The target was a sporulation protein from Eubacteriales, or possibly one domain of it. Its binding site lay mainly on β-strands and their connecting loops, where exposed tyrosines sat among aliphatic, acidic and basic side chains.

Target sequence: MRGQKNDDVTRTDSAGVFADALGGETLLTLIGTRAVHIENYRSILVYTDSEIRIQCRHYILSVSGKKLKICYYDKDEMKISGRLEVIRFE

The starting binder was an antibody Fv: VH: QVQLVQSGAEVKKPGSSVKVSCKASGYTFTSHVISWVRQAPGQGLEYLGIILPFLGAANYNEKFKGRVTITADKSTSTAYMELSSLRSEDTAVYYCARGSGPYSSVVIFGDVWGQGTMVTVSS VL: DVVMTQSPLSLPVTLGQPASISCRSSQSLQLFSGKTMLYWFQQRPGQSPRRLIYKASNLDSGVPDRFSGSGSGTDFTLKISRVEAEDVGVYYCMQDDDSPYTFGQGTKLEIK

In silico complex, binder last:
């Protein structure tokens, strides 16, 4: 990283642009209907075997289904598994 | 200084229930999760389930669903594991273990463990 | 359930010599992020388990640097560069990539 004279959008490396563009957004990656990986969430609001609700920057993510469980989570990501039926943005 | 202190050993008859406590100190109880793991004599480790104390929400190993109940009391910083319909094969040492909370920047499982609670199920 | 298979199950070692414990999972433990959801625990005789390694290769605080972890995908190794008397105990690998969390059978390390 150089202290560049033209800092606004003069960066040409696409990795840097992607990282900036992803600031704050939640990424969901569905693995069929059996799991979803969630990146860039804020907190867990509700956790039952039929509904898991996740606070995101600008909305609440609601995952509904059966036998739902959070397999793991840390500050950056989580994985929810089970029979996923509905994903809702509220 | 982080500690998990469990209740004392118990001897139980088949068909009864046991409730083991796990008192946490040295950290903010609601900022971390508590998992329960057991170890039968001479055997390996087996996961029972987890509780998120800030929500009071628990999730269980399917093998024990219907027999295990995990709860937390935020006012006393204590997690509980209750196992019902005890059988002789439930004889084991039961451990609580702390994991990362929803705001943690580190790993989820097992950074601090309780001392273990021996539960013996015999006629 | 994810099956975790350790080898060897019994490991007699001469003091000061290296030791190596293998763990294989029935599925990849690697997340989309590149993190690997594999842990190593030590259980000394009569004691609770103690975490040594998290996320395959990260040494826990207070764990001597003679311990190291490596591997990715489904094959993992815990190494002790020079075994000391205090290392006697049972070592377990464990995964939290999928629920229920599962442990290997354990490897009992003993001094010859």
């Amino acid at each position: 990283m150089r202290g560049q004279k033209n800092d606004d959008v003069t960066r040409t490396d696409s990795a840097g642009v992607f990282a900036d563009a992803l600031g704050g957004e939640t990424l969901l990656t569905l693995i069929g209907t059996r799991a979803v990986h969630i990146e860039n969430y804020r907190s867990i609001l509700v956790y039952t075997d039929s509904e898991i609700r996740i606070q995101c920057r600008h909305y609440i993510l609601s995952v509904s289904g059966k036998k739902l469980k959070i397999c793991y989570y840390d500050k950056d990501e989580m994985k929810i598994s089970g029979r996923l039926e509905v994903i809702r943005f509220e | 200084q982080v500690q998990l202190v469990q209740s004392g050993a118990e001897v139980k008859k088949p068909g009864s229930s046991v409730k083991v406590s796990c008192k946490a100190s040295g950290y903010t109880f609601t900022s971390h999760v508590i998992s329960w793991v057991r170890q039968a004599p001479g055997q390996g480790l087996e996961y029972l389930g987890i509780i998120l104390p800030f929500l009071g929400a628990a999730n269980y190993n399917e093998k024990f669903k219907g027999r295990v109940t995990i709860t937390a009391d935020k006012s006393t910083s204590t997690a509980y594991m209750e196992l019902s319909s005890l059988r002789s094969e439930d004889t084991a040492v039961y451990y609580c273990a702390r994991g990362s909370g929803p705001y943690s920047s580190v790993v989820i499982f097992g950074d601090v463990w309780g001392q273990g609670t021996m539960v013996t199920v015999s006629s | 359930d994810v099956v975790m298979t350790q080898s060897p199950l019994s490991l007699p070692v001469t003091l000061g010599q290296p030791a190596s414990i293998s763990c294989r999972s029935s599925q990849s433990l690697q997340l989309f992020s590149g993190k690997t959801m594999l842990y190593w625990f030590q259980q000394r005789p009569g004691q609770s388990p103690r975490r040594l390694i998290y996320k395959a290769s990260n040494l826990d605080s207070g764990v001597p640097d003679r311990f190291s972890g490596s591997g990715s995908g489904t094959d993992f190794t815990l190494k002790i560069s020079r075994v000391e008397a205090e290392d006697v105990g049972v070592y377990y690998c464990m995964q939290d990539d999928d629920s229920p969390y599962t442990f290997g059978q354990g490897t009992k390390l003993e001094i010859k």

Residues are numbered sequentially along each chain, not by an antibody convention. Binder residues are marked heavy or light, and all others belong to the target. The structures and binding effects described here, however plausible, were computed and not measured.

## Variant 1: heavy 55

Alanine in place of heavy Leu55 decreased predicted affinity relative to the starting design. This CDR-H2 leucine had rested against target Ile44 and Leu45. A methyl group was probably too short to cover them, although the variant yielded no reliable pose to confirm this.

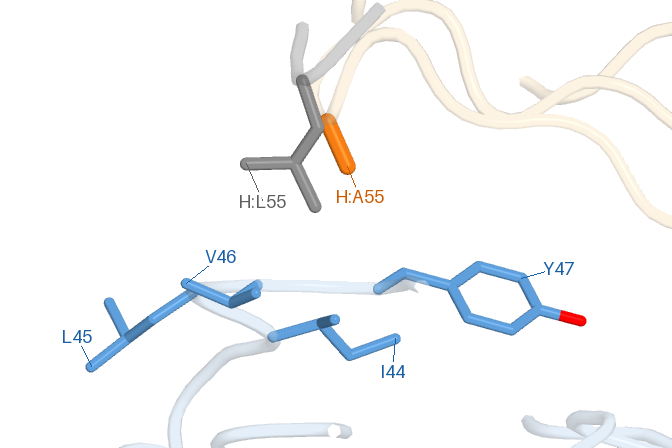
Alanine in place of heavy Leu55 near target Ile44, Leu45, Val46 and Tyr47, with the old side chain gray, the new one orange and the target residues blue. In every panel, a dashed line is a polar contact in that particular model; a bond that most other predictions lack is treated as absent in the text.

## Variant 2: heavy 57 and 108, light 35

Isoleucine in place of heavy Ala57, valine in place of heavy Ile108 and glutamate in place of light Lys35 together gave a predicted loss. Heavy Ala57 had contacted Tyr47, heavy Ile108 had met Tyr72 and Tyr73, and light Lys35 had formed salt bridges with Asp74, Asp76 and Glu77. Charge repulsion was a likely cause, but the new pose was uncertain and the substitutions were not separated.

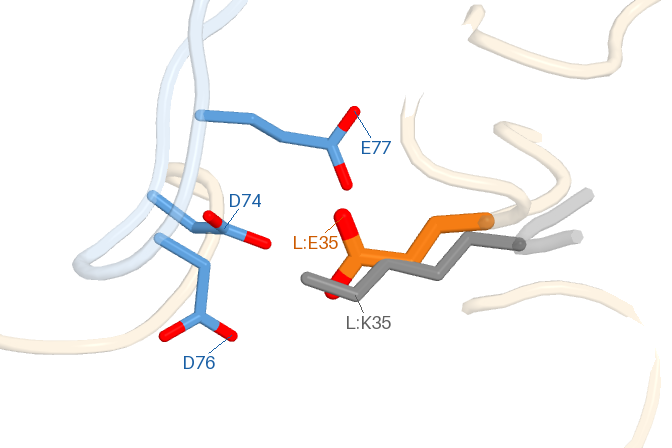
Glutamate in place of light Lys35, overlaid on the earlier pose beside target Asp74, Asp76 and Glu77.

## Variant 3: heavy 55

Tyrosine in place of heavy Leu55 was predicted to be harmful. No dependable structure showed what became of the contacts with Ile44 and Leu45. Since both a smaller and a larger side chain fared worse, leucine appeared to match this patch in size and shape.

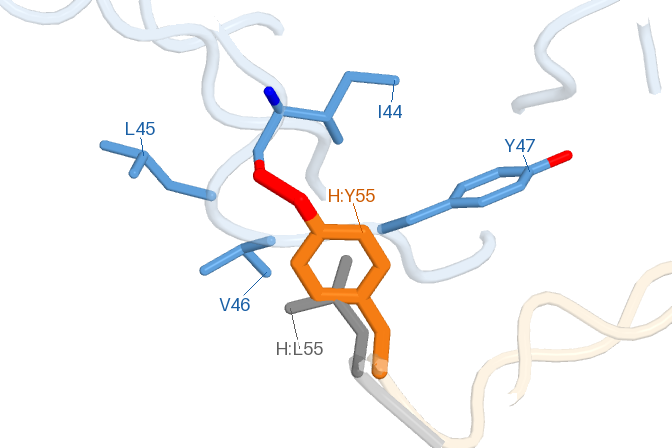
Tyrosine in place of heavy Leu55, with target Ile44, Leu45, Val46 and Tyr47.

## Variant 4: heavy 33

With aspartate in place of heavy Val33, predicted affinity increased, making this the best design so far. The CDR-H1 valine had packed against Tyr73, which the aspartate only grazed. Heavy Pro102 also lost contact with that tyrosine, while heavy Ser100 gained a hydrogen bond to its backbone. The benefit may therefore have come indirectly, through an adjustment of CDR-H3.

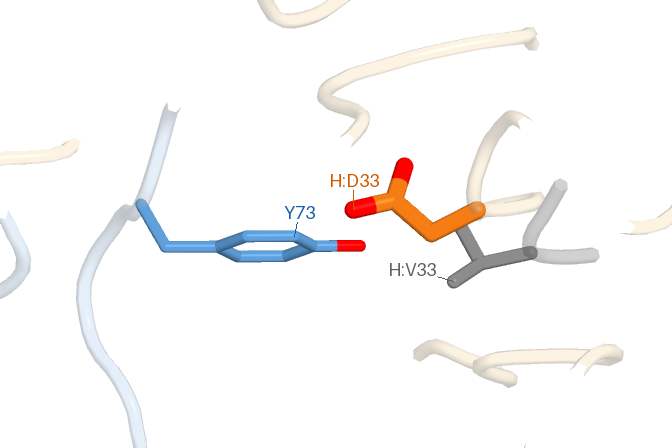
Aspartate in place of heavy Val33, beside target Tyr73.

## Variant 5: light 37

Leucine in place of light Met37 produced a large predicted gain and was carried forward. Both side chains lay against Tyr72 from CDR-L1, and a contact between heavy Leu52 and Tyr73 disappeared, so the contacts did not explain the gain. Leucine, being less flexible than methionine, may have offered the ring a better-ordered surface.

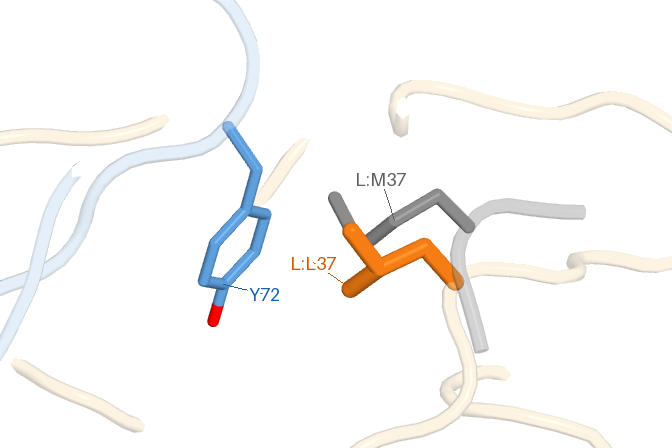
Leucine in place of light Met37, beside target Tyr72.

## Variant 6: heavy 101, light 96 and 98

Arginine in place of heavy Gly101, glycine in place of light Asp96 and proline in place of light Asp98 were predicted to destabilize the complex greatly. In CDR-L3, light Asp96 had packed against Tyr72 and shared a backbone hydrogen bond with it, while light Asp98 had bonded to Lys69 and Ser81. These interactions vanished, and the arginine found no stable partner. The pose shifted, and heavy Ser100 lost its bonds to Tyr73. No single substitution could be blamed.

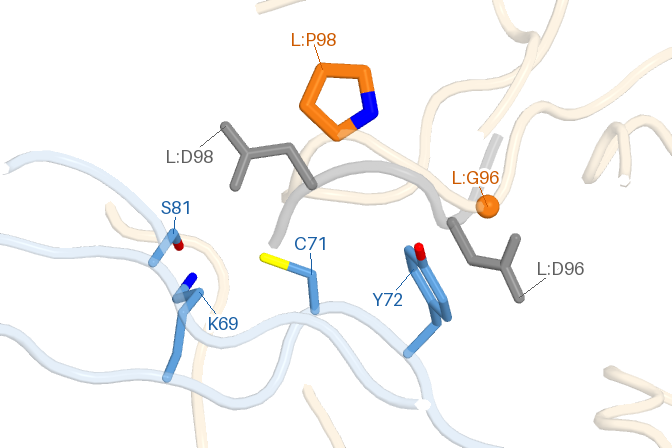
Glycine in place of light Asp96 and proline in place of light Asp98, with target Lys69, Cys71, Tyr72 and Ser81.

## Variant 7: heavy 52

Histidine in place of heavy Leu52 sharply decreased predicted affinity. It still met Tyr47, but heavy Leu55 moved from Leu45 to Tyr47 and heavy Ser100 lost its bond to the Tyr73 backbone. New polar contacts elsewhere did not compensate. A flat, polar ring probably fitted this hydrophobic region poorly.

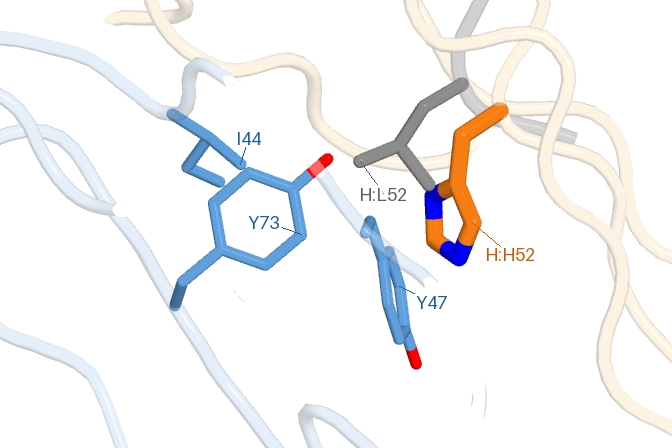
Histidine in place of heavy Leu52, among target Ile44, Tyr47 and Tyr73.

## Variant 8: light 96

Proline in place of light Asp96 brought a predicted loss. Packing and backbone hydrogen bonding with Tyr72 gave way to marginal contact, and heavy Val107 replaced heavy Ile108 against that tyrosine. Proline lacks an amide hydrogen and restricts the backbone, either of which could have disturbed the fit.

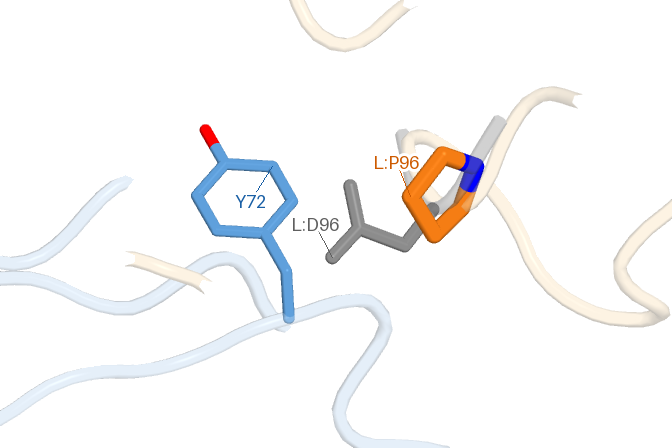
Proline in place of light Asp96, beside target Tyr72.

## Variant 9: heavy 101 and 108, light 32

Serine in place of heavy Gly101, glycine in place of heavy Ile108 and leucine in place of light Phe32 were jointly predicted to be helpful, and all three entered the best design so far. The serine remained at the fringe of the interface, the glycine gave up contact with Tyr72, and the leucine kept Thr29 and His37 but not Ile31. Meanwhile heavy Leu52 and heavy Pro102 settled against Tyr73, and light Leu31 against Lys79. Reduced bulk may have let these neighbours approach, though the credit could not be divided.

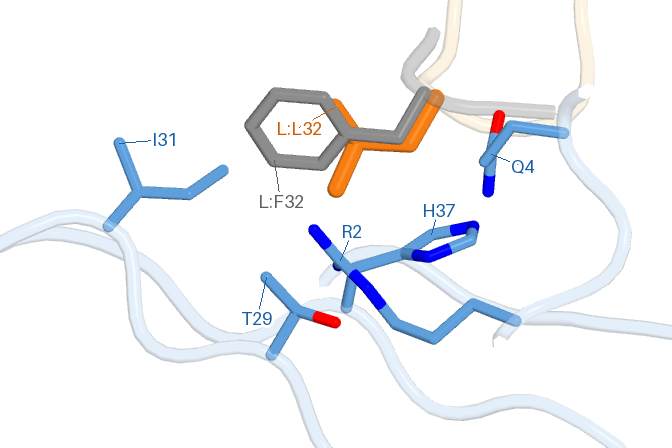
Leucine in place of light Phe32, near target Thr29, Ile31 and His37.

## Variant 10: light 99

Leucine in place of light Ser99 left predicted affinity about the same and was not retained. It preserved the backbone hydrogen bond to Lys69 and added packing against Cys71. Losses elsewhere, including the salt bridge from heavy Lys65 to Asp49, may have offset this addition.

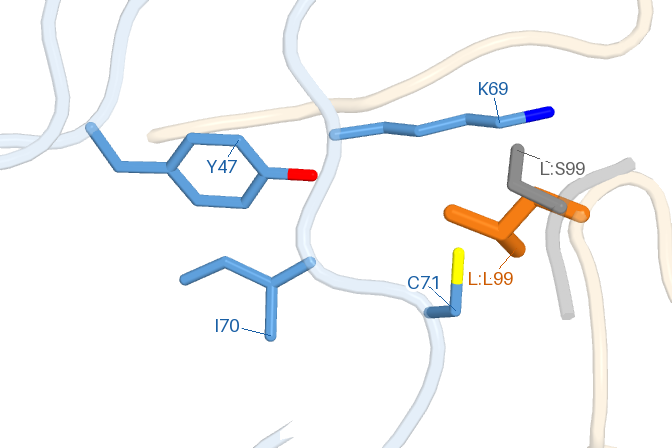
Leucine in place of light Ser99, with target Tyr47, Lys69, Ile70 and Cys71.

## Variant 11: light 33

Tryptophan in place of light Ser33 was predicted to destabilize the complex. A hydrogen bond to Glu77 was exchanged for packing against His37 and Glu39, and the salt bridges from light Lys35 to Asp76 and light Lys55 to Asp74 broke. The bulky ring seemed to cost more in polar contacts than it returned.

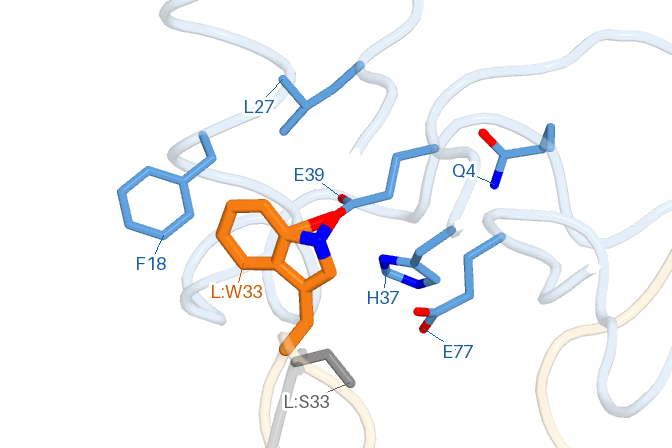
Tryptophan in place of light Ser33, near target His37, Glu39 and Glu77.

## Variant 12: light 99

Alanine in place of light Ser99 was predicted to be harmless, but was not adopted. The packing and backbone bond with Lys69 survived, although heavy Lys65 again parted from Asp49. Together with the leucine variant, this suggested that the main chain mattered more here than the side chain.

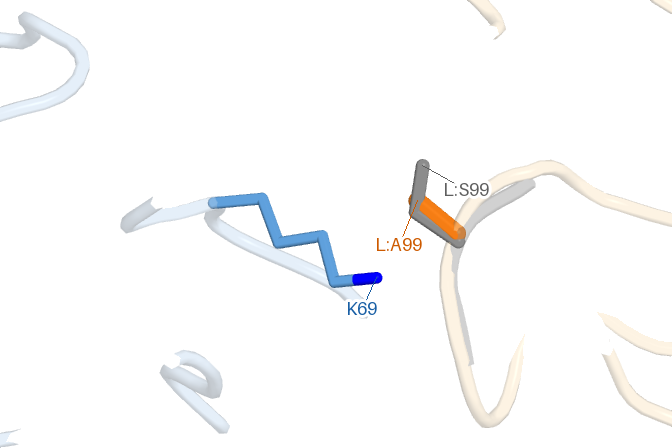
Alanine in place of light Ser99, beside target Lys69.

## Variant 13: light 33, 35 and 97

With tyrosine in place of light Ser33, arginine in place of light Lys35 and threonine in place of light Asp97, predicted affinity decreased. The tyrosine bonded to Glu39 instead of Glu77. The arginine kept the bridges to Asp74 and Glu77, but lost Asp76 and approached the like charge of target Arg11. The threonine retained a backbone bond to Lys79 without the salt bridge. Any of these changes could have contributed.

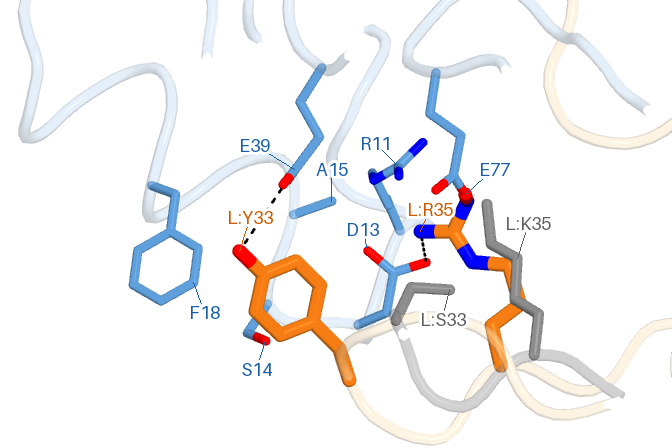
Arginine in place of light Lys35 and tyrosine in place of light Ser33, near target Arg11, Glu39 and Glu77.

## Variant 14: light 101

Tryptophan in place of light Tyr101 was predicted to be neutral, and tyrosine was kept. Either aromatic side chain could donate a hydrogen bond to the Cys71 backbone, which probably explained the tolerance. Heavy Asn59 gained hydrogen bonds, while light Ser99 lost its bond to Lys69.

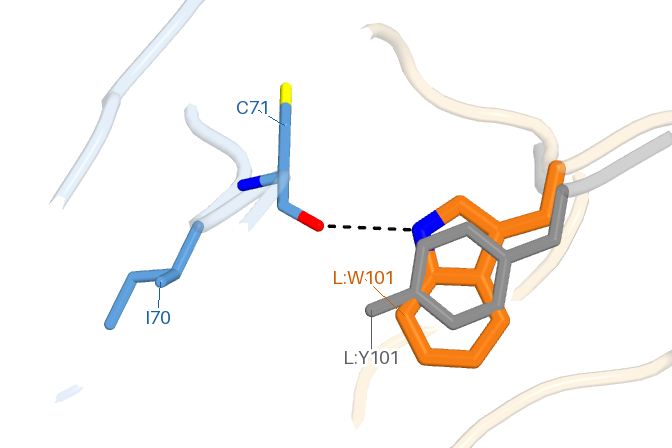
Tryptophan in place of light Tyr101, with target Ile70 and Cys71.

## Variant 15: heavy 33 and 105, light 32

Combining threonine in place of heavy Asp33, proline in place of heavy Ser105 and proline in place of light Leu32 gave a predicted loss. By this stage heavy Asp33 formed a hydrogen bond to Tyr73, whereas threonine only packed there. Heavy Ser100 also lost a backbone bond to that tyrosine. Heavy Pro105 kept Lys75 but not Asp74, and light Pro32 still met Thr29 and His37. Poorer hydrogen bonding around Tyr73 was one possible cause, though no substitution was tested alone.

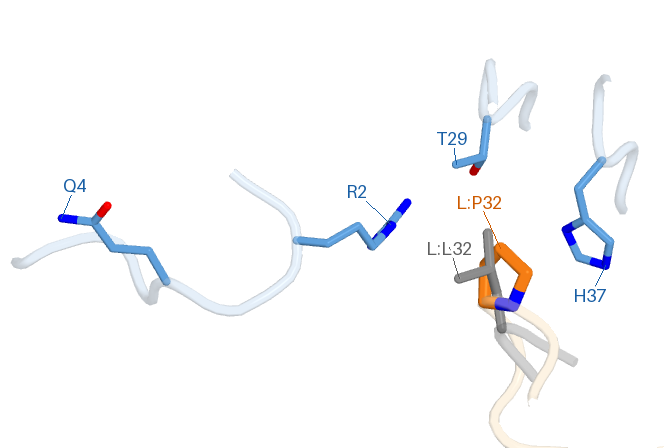
Proline in place of light Leu32, near target Arg2, Gln4, Thr29 and His37.

## Variant 16: light 96

Phenylalanine in place of light Asp96 made little difference to predicted affinity and was not carried forward. In the best design so far, the aspartate simply packed against Tyr72, and phenylalanine did likewise. New hydrogen bonds from heavy Ser105 to Asp74 and Asp76 may have balanced those lost by heavy Ser100 and heavy Ser104.

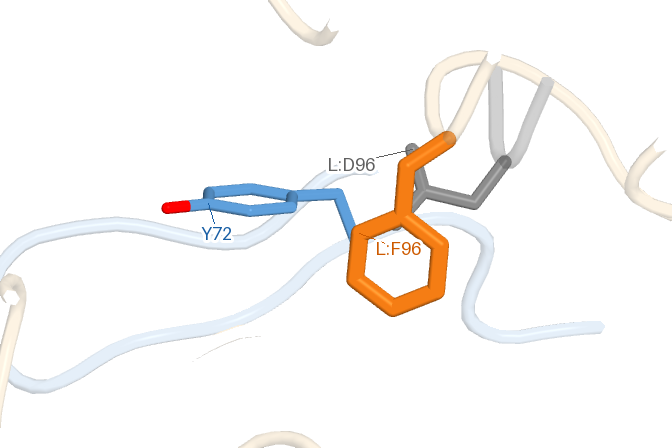
Phenylalanine in place of light Asp96, beside target Tyr72.

## Variant 17: light 98

Serine in place of light Asp98 left predicted affinity essentially unchanged, so aspartate stayed. The hydrogen bond to Ser81 disappeared, and serine only brushed Cys71 and Lys79. Target Lys69 exchanged its bond with light Ser99 for bonds with heavy Asn59 and heavy Tyr60, perhaps in compensation.

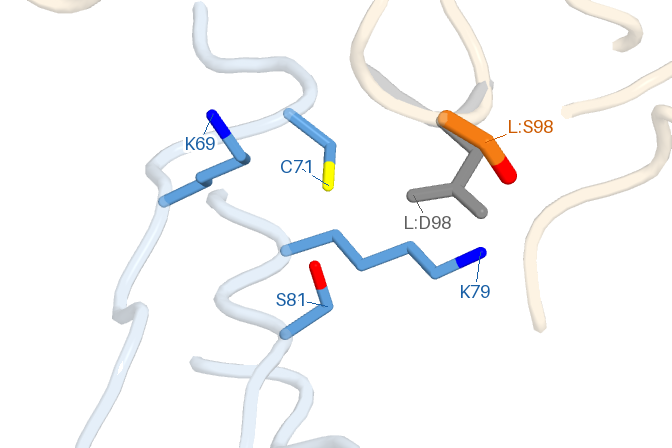
Serine in place of light Asp98, with target Lys69, Cys71, Lys79 and Ser81.

## The final design and what the predictions favored

Variant 9 was the best design overall: VH: QVQLVQSGAEVKKPGSSVKVSCKASGYTFTSHDISWVRQAPGQGLEYLGIILPFLGAANYNEKFKGRVTITADKSTSTAYMELSSLRSEDTAVYYCARGSSPYSSVVGFGDVWGQGTMVTVSS VL: DVVMTQSPLSLPVTLGQPASISCRSSQSLQLLSGKTLLYWFQQRPGQSPRRLIYKASNLDSGVPDRFSGSGSGTDFTLKISRVEAEDVGVYYCMQDDDSPYTFGQGTKLEIK

It differed from the start by heavy Asp33, Ser101 and Gly108 and light Leu32 and Leu37. Together these gave a large predicted gain in affinity, with a confidently modelled interface.

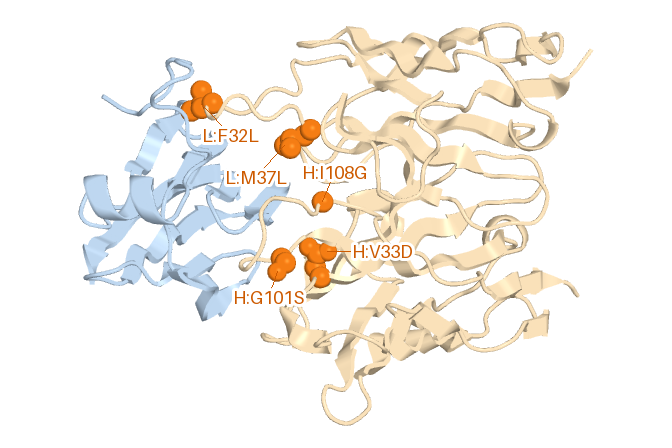
The final complex, with the target pale blue, the binder pale orange and side chains that differ from the start as orange spheres.

The predictions favored a binder that surrounded the target's tyrosines with moderately sized side chains. Tyr73 took hydrogen bonds from heavy Asp33 and heavy Ser100, while Tyr72 was better served by leucine than methionine at light 37. Leucine was also preferred at heavy 52, against Tyr47 and Tyr73, and at heavy 55, against Ile44 and Leu45. The charged surface was matched by light Lys35 and light Lys55 at the acidic stretch from Asp74 to Glu77, a small hydrogen-bonding serine at light 33, and light Asp97 opposite Lys79.

Some latitude remained in CDR-L3, which accepted phenylalanine at light 96, serine at light 98, alanine or leucine at light 99 and tryptophan at light 101. The predictions argued against histidine at heavy 52, alanine or tyrosine at heavy 55, proline at light 96 and a bulky aromatic at light 33. Replacing light Lys35 also looked unfavorable, although that evidence came only from combined substitutions.